Side chain replacements in a minibinder against a Tat pathway signal sequence domain protein

The target was a Tat pathway signal sequence domain protein from Alphaproteobacteria.

Target sequence: MMIQSQVYKAVCALAVLTSLGGAAMAQDTATPPTAVPSPVGVAIELNALQDQAGACRLSFMAQNKAQIAIETAVYEAVLFDRAGEVMLLTLFDFRELPAGRPRVRQFDVAGVACADLGRVLINGASQCQSSGDGDLCEAGLGLSSRTEVELLG

Starting minibinder sequence: SLSESEAEFMERIRAFFKKLSEVLRKYLGGDPEALAEGLVEAAKILVPIESEEEAEEIKRELVEELRKLGKGPNREEVMRVLQRVLERAAERQ

This is the structural model for those sequences.
């Protein structure tokens, strides 16, 4: 039994996310939202992709728009190929995110060519430490990409 | 809405990340054998490691690689080790 093929290939994760988004919007037009996103949160932009020997380097611009510093921000990520199949599940450790200041964070994803990447899903925060109350890492999280690879969450 | 198989796959991903978070919180920066054992437990959520011999081989390789990182490996280094060891295990099949 091939461990890599089970972890990376049998995937409908993209279809799952798309179905939930569409259905929820259609049914709740008259109902007020039960959760209001924070007006100020973390913004993460996938800024660049660069092939390295045997890896794809993902460069993110992250800005904590809250007024409270985040001391530790670790995000769960699922990487999909261009066919929509899961390639890799990993953690992106963005480390500290000072209040209001942008940071560049780079991650080398071994065994992945940049051309094979289709999408990156931020699945949630594995760890979020700050002096504030609540979930500063996920509430109001803004995701964007300047590359051909989508950043979703 | 989700099909039943898609929902089951998403639950395994969530379970993997939950287990991984517990393992790293408890053992990161500690005993490499305890960390490696936890990483095997997390991997079992995503892939059936069907024999105790395979699990022990993966654990042994994880311990070896984790010790090369020295004191206080960070989360990214640990994830890279896990990926590398699982890829080698897959190539042996």
């Amino acid at each position: 039994m091939m461990i890599q093929s089970q972890v990376y290939k049998a995937v409908c994760a993209l279809a799952v996310l798309t179905s939930l988004g569409g259905a929820a919007m259609a049914q709740d037009t008259a109902t007020p939202p039960t959760a209001v996103p924070s007006p100020v949160g973390v913004a993460i932009e996938l800024n660049a992709l660069q092939d390295q020997a045997g890896a794809c380097r993902l460069s993110f611009m992250a800005q904590n728009k809250a007024q409270i510093a985040i001391e530790t921000a670790v995000y769960e990520a699922v990487l999909f190929d261009r066919a929509g199949e899961v390639m890799l599940l990993t953690l992106f450790d963005f480390r500290e995110l000072p209040a209001g200041r942008p940071r560049v964070r780079q991650f080398d994803v071994a065994g992945v060519a940049c051309a094979d990447l289709g999408r990156v899903l931020i699945n949630g925060a594995s760890q979020c430490q700050s002096s504030g109350d609540g979930d500063l890492c996920e509430a109001g999280l803004g995701l964007s990409s300047r590359t051909e690879v989508e950043l979703l969450g | 809405s989700l099909s039943e198989s898609e929902a089951e796959f998403m639950e395994r991903i969530r379970a993997f990340f939950k287990k991984l978070s517990e393992v790293l919180r408890k053992y990161l920066g500690g005993d490499p054998e305890a960390l490696a054992e936890g990483l095997v437990e997390a991997a079992k959520i995503l892939v059936p490691i069907e024999s105790e011999e395979e699990a022990e081989e993966i654990k042994r390789e994880l311990v070896e690689e984790l010790r090369k990182l020295g004191k206080g490996p960070n989360r990214e280094e640990v994830m890279r080790v896990l990926q590398r060891v699982l890829e080698r295990a897959a190539e042996r099949q």

Nothing was measured in a lab; every structure and every effect on binding was a computed prediction.

With M79F, in the binder's fourth helix, predicted binding went down. The methionine had rested against L91, on a strand of the target, and with phenylalanine in its place the binder could not be positioned with confidence. Both side chains are hydrophobic, so a rigid ring may have fitted poorly where a flexible chain could settle. The starting design was kept.

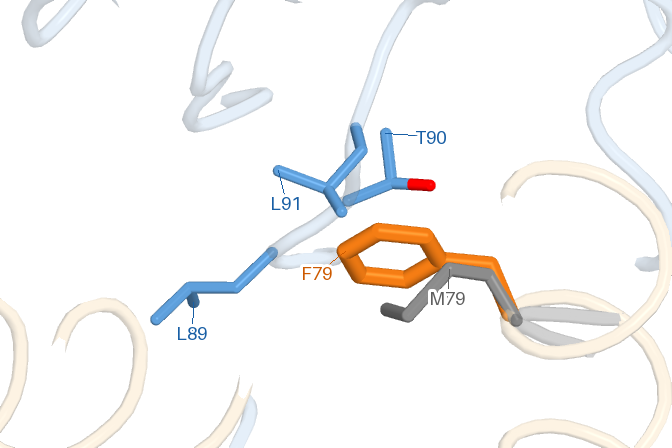
M79F is laid onto the earlier pose, with the old side chain in gray, the new one in orange and target L89, T90 and L91 in blue. Only one of the repeated predictions is pictured each time, with dashes for its possible hydrogen bonds; the description keeps to bonds found in a majority of the models.

The F17N variant was predicted to bind less avidly than the starting design. From the binder's first helix, F17 had lain across target E76, L89 and L91, while the variant had no reliable bound arrangement. A small, polar asparagine probably could not cover the two leucines as the ring had, and F17 stayed.

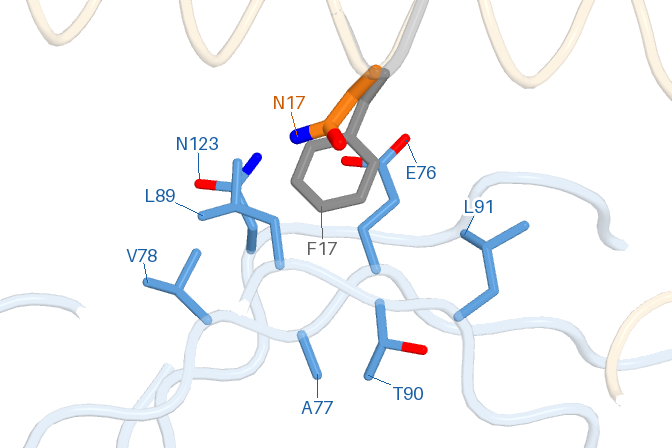
F17N is laid onto the earlier pose near target E76, L89 and L91.

It seemed that V47L left modelled affinity where it was. The valine, in a binder loop, had touched target I3. The longer leucine met target V7, Y8 and V11 instead, as the binder shifted and traded contacts elsewhere too. One hydrophobic patch apparently served as well as another, and the replacement was not carried forward.

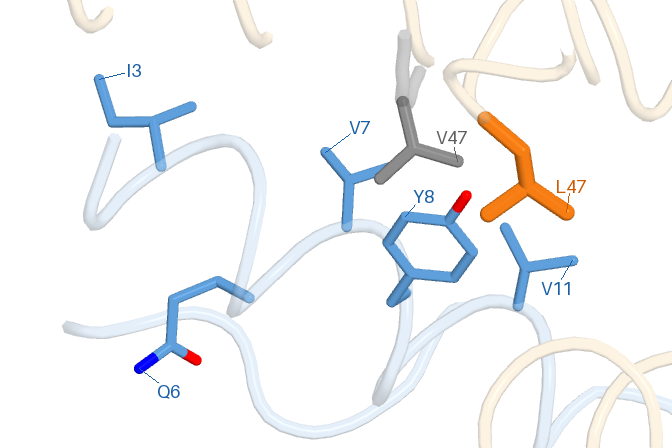
V47L is shown with target I3, V7, Y8 and V11.

The S21R variant was predicted to be a far better binder than the starting design. In the first helix, serine had only grazed target S126. Arginine lay against that residue and formed a salt bridge with target E76, so its reach and positive charge plausibly suited this spot. The binder also moved: its R75 left target V74 and gained hydrogen bonds to target S126, while its R80 lost one to the backbone of target D108. This became the best design so far.

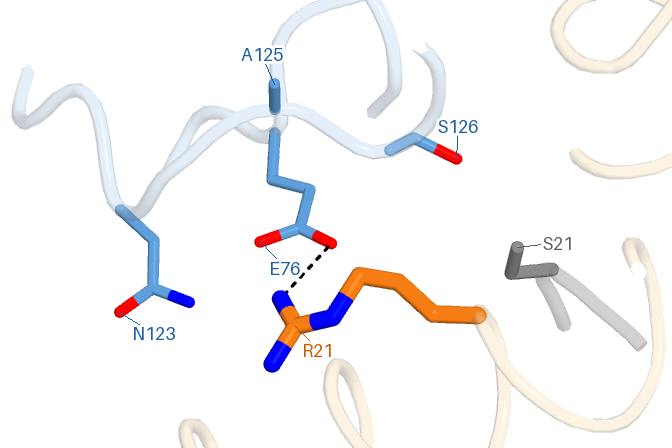
S21R is shown with target E76, N123, A125 and S126.

E76L, in the binder's fourth helix, yielded a design expected to grip less firmly than the best design so far. The binder's glutamate had leaned on target D93 and hydrogen bonded to its backbone, although both residues are negatively charged. Leucine removed that repulsion but also the bond, and only brushed target L17 and L91. In the shifted complex, binder F17 also lost target L91. The hydrogen bond may have been worth more than the repulsion cost, and glutamate was retained.

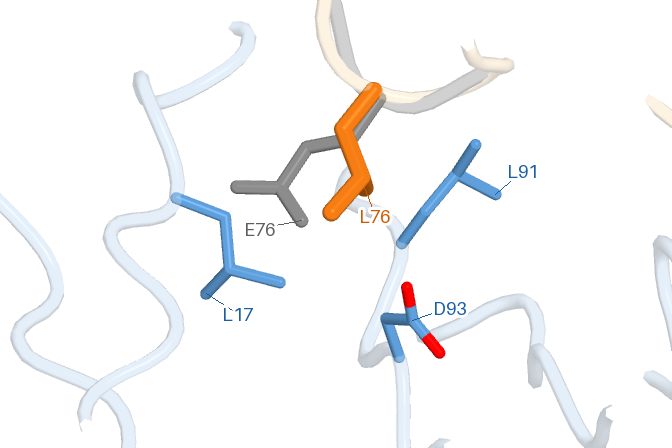
E76L is shown with target L17, L91 and D93, with the old binder laid onto the new pose.

With M79R, computed binding fell sharply. In the best design so far, binder M79 had spread over target L89, T90 and L91, whereas the arginine variant had no dependable placement. Burying a charge against this largely hydrophobic stretch was probably costly. Together with the phenylalanine result, this suggested a need for both flexibility and nonpolar character, and methionine stayed.

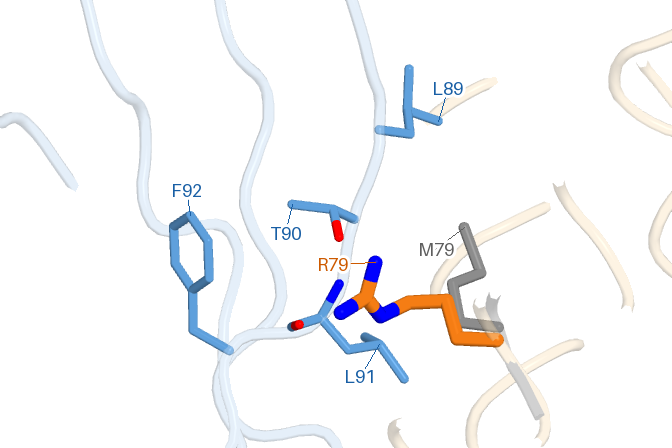
M79R is laid onto the earlier pose beside target L89, T90, L91 and F92.

The R14S variant was predicted to bind far less avidly than the best design so far. Arginine and serine both barely reached target N123 from the first helix, so the direct contacts did not explain the drop. The binder moved, however, and its M79 lost target L89 and T90 while its Q83 picked up target L14 and A15. The effect may have been indirect, perhaps because serine supports a helix less well. R14 was kept.

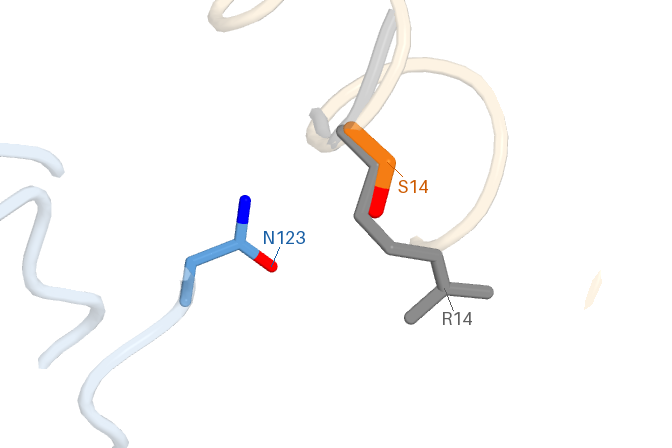
R14S is shown with target N123, with the old binder laid onto the new pose.

E76D in the binder appeared to leave predicted affinity lower. Aspartate, one carbon shorter than glutamate, still touched target D93 in a shifted complex and still faced its negative charge, but no longer bonded to its backbone. Leucine had lost the same bond, which strengthened the inference that it mattered. The binder again kept its glutamate.

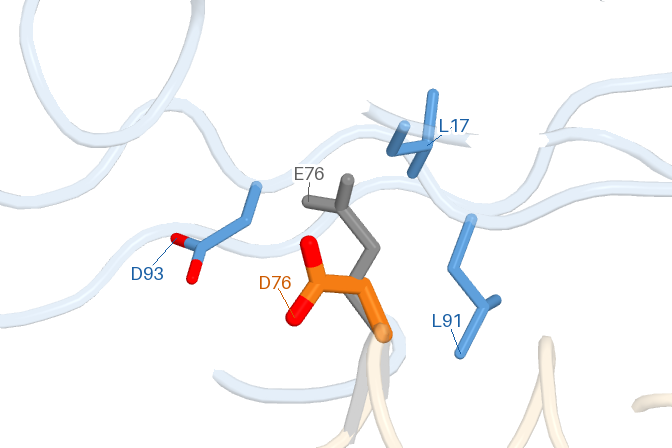
E76D is shown with target L17, L91 and D93, with the old binder laid onto the new pose.

The Q83N variant was a better binder in the predictions than the best design so far. Glutamine, in the fourth helix, had hydrogen bonded to the backbone of target L89. Asparagine preserved that bond and also nestled against target L88, while a shift brought L46, in the binder's second helix, onto target L89. The shorter amide may have let the binder sit more snugly on the strand. Q83N was carried forward alongside S21R.

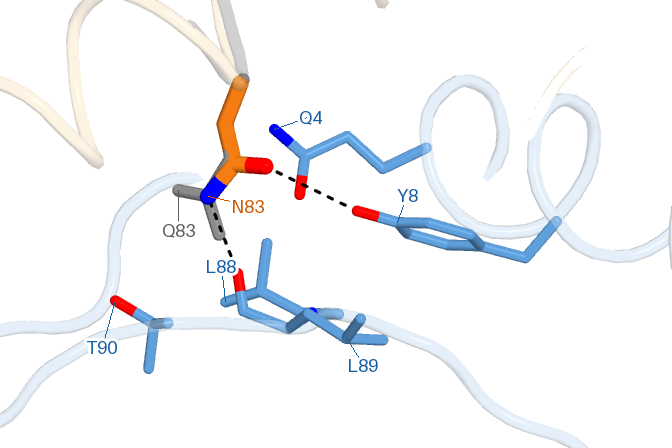
Q83N is shown with target L88, L89 and T90, with the old binder laid onto the new pose.

I13L yielded a binder modelled to grip much less firmly than the best design so far. Isoleucine, in the first helix, had touched target V78 and L89, but leucine kept only V78. As the binder shifted, its F17 traded target L91 for V78, and its R75 lost the hydrogen bonds to target S126. The two side chains are the same size and branch differently, so shape was the likely cause. I13 stayed.

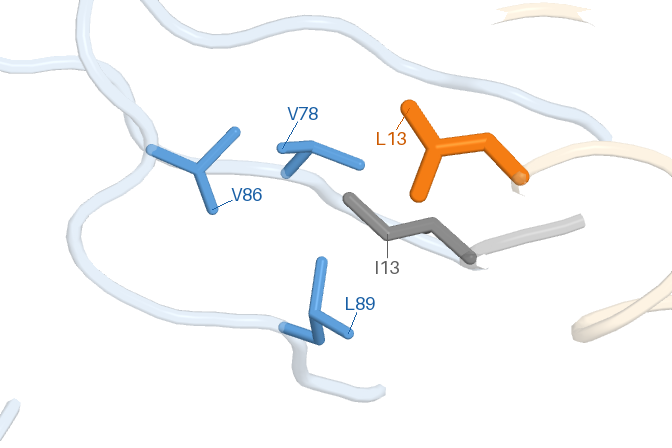
I13L is shown with target V78, V86 and L89.

With F17T, predicted binding went down steeply. The binder's phenylalanine had covered target E76, L89, L91 and N123, and with threonine no trustworthy complex emerged. As with asparagine, a small polar side chain seemed unable to stand in for a broad nonpolar ring, and the variant was set aside.

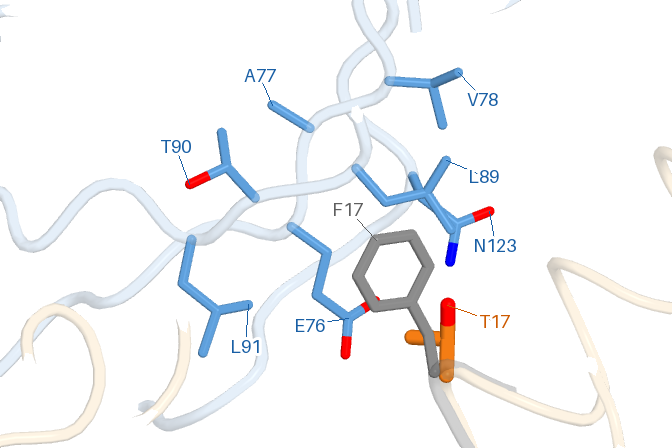
F17T is laid onto the earlier pose near target E76, L89, L91 and N123.

The F16L variant was expected to bind much less avidly than the best design so far. Leucine still met target L89, as phenylalanine had, but the binder moved and its first-helix neighbours lost contacts: I13 left target L89, while F17 and L20 left target L91. New contacts elsewhere apparently did not compensate. The larger ring may have kept the whole helix seated, and it was retained.

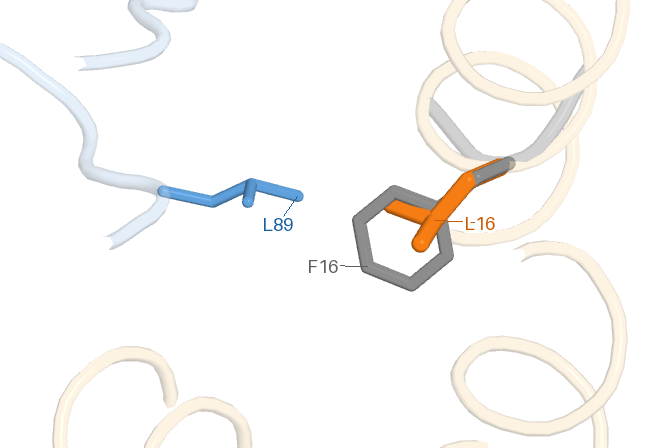
F16L is shown with target L89, with the old binder laid onto the new pose.

It seemed that N83D left computed affinity lower. The binder's asparagine had pressed against target L88 and bonded to the backbone of target L89, whereas aspartate only skimmed both. Aspartate has nearly the same shape, but it is charged and lacks the amide's hydrogen bond donor, which probably made it a poorer partner for the strand. N83 remained.

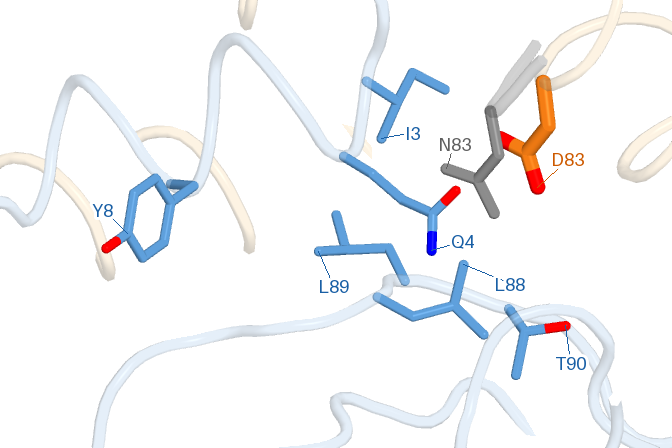
N83D is shown with target L88, L89 and T90.

The E87V variant was predicted to be about as good a binder as the best design so far. This fourth-helix glutamate had only brushed target I3, and valine made no consistent contact with the target. There was apparently little to gain or lose at this edge of the interface, and the replacement was not adopted.

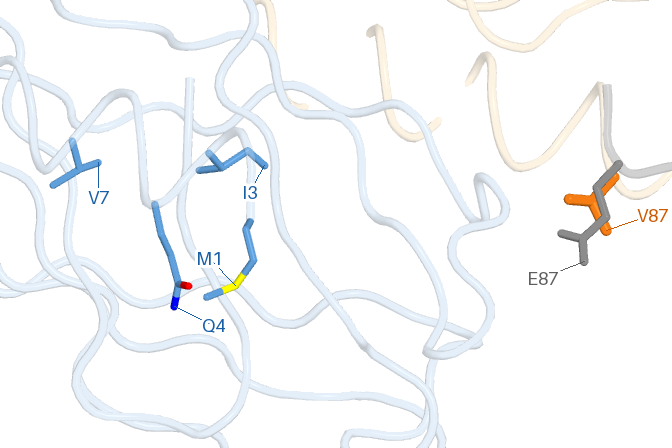
E87V is shown with target M1, I3, Q4 and V7.

F9I yielded a binder expected to grip about as firmly as the best design so far. Phenylalanine, early in the first helix, had rested on target V86, and isoleucine met target A15 instead as the binder shifted. One nonpolar contact may simply have offset the loss of the other. F9 was kept.

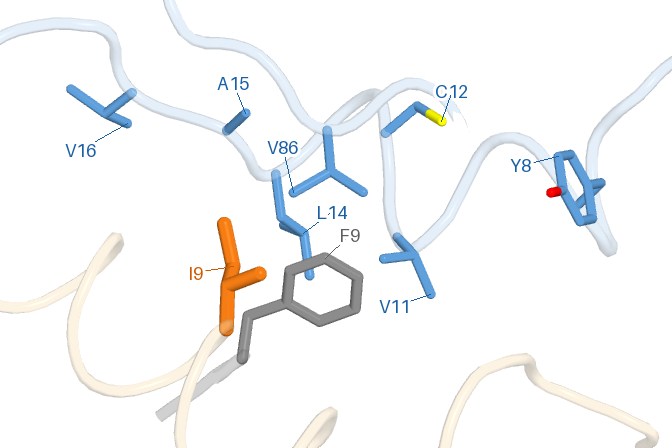
F9I is shown with target V11, A15 and V86.

The best design overall was S21R/Q83N, which was predicted to bind far better than the start and had a confidently modelled interface.

Final sequence: SLSESEAEFMERIRAFFKKLREVLRKYLGGDPEALAEGLVEAAKILVPIESEEEAEEIKRELVEELRKLGKGPNREEVMRVLNRVLERAAERQ

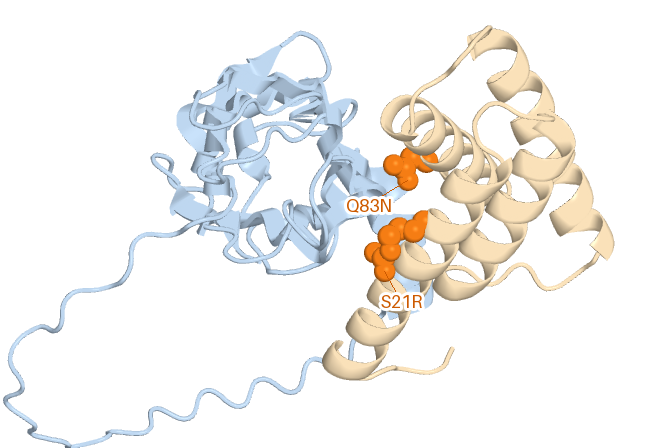
The whole final complex is shown with the target in pale blue, the binder in pale orange and the S21R/Q83N side chains as orange spheres.

The predictions favored a closely fitted hydrophobic face over the target's strand residues V78, L89 and L91. On the binder, that meant isoleucine at 13, aromatic rings at 16 and 17, and a flexible methionine at 79. Around this core they favored polar side chains of suitable length: arginine at 21 to pair with target E76, glutamate at 76 to reach the backbone of target D93, and asparagine at 83 to bond with the backbone of target L89. Binder R14 was also worth keeping despite its scant contact, while positions 9, 47 and 87 each tolerated the one replacement tried.

The changes to avoid in the binder, as predicted, were small polar residues at 17, a ring or a positive charge at 79, serine at 14, a shorter side chain at 76 and a negative charge at 83. Even leucine, a conservative choice on paper, was strongly disfavored at 13 and 16.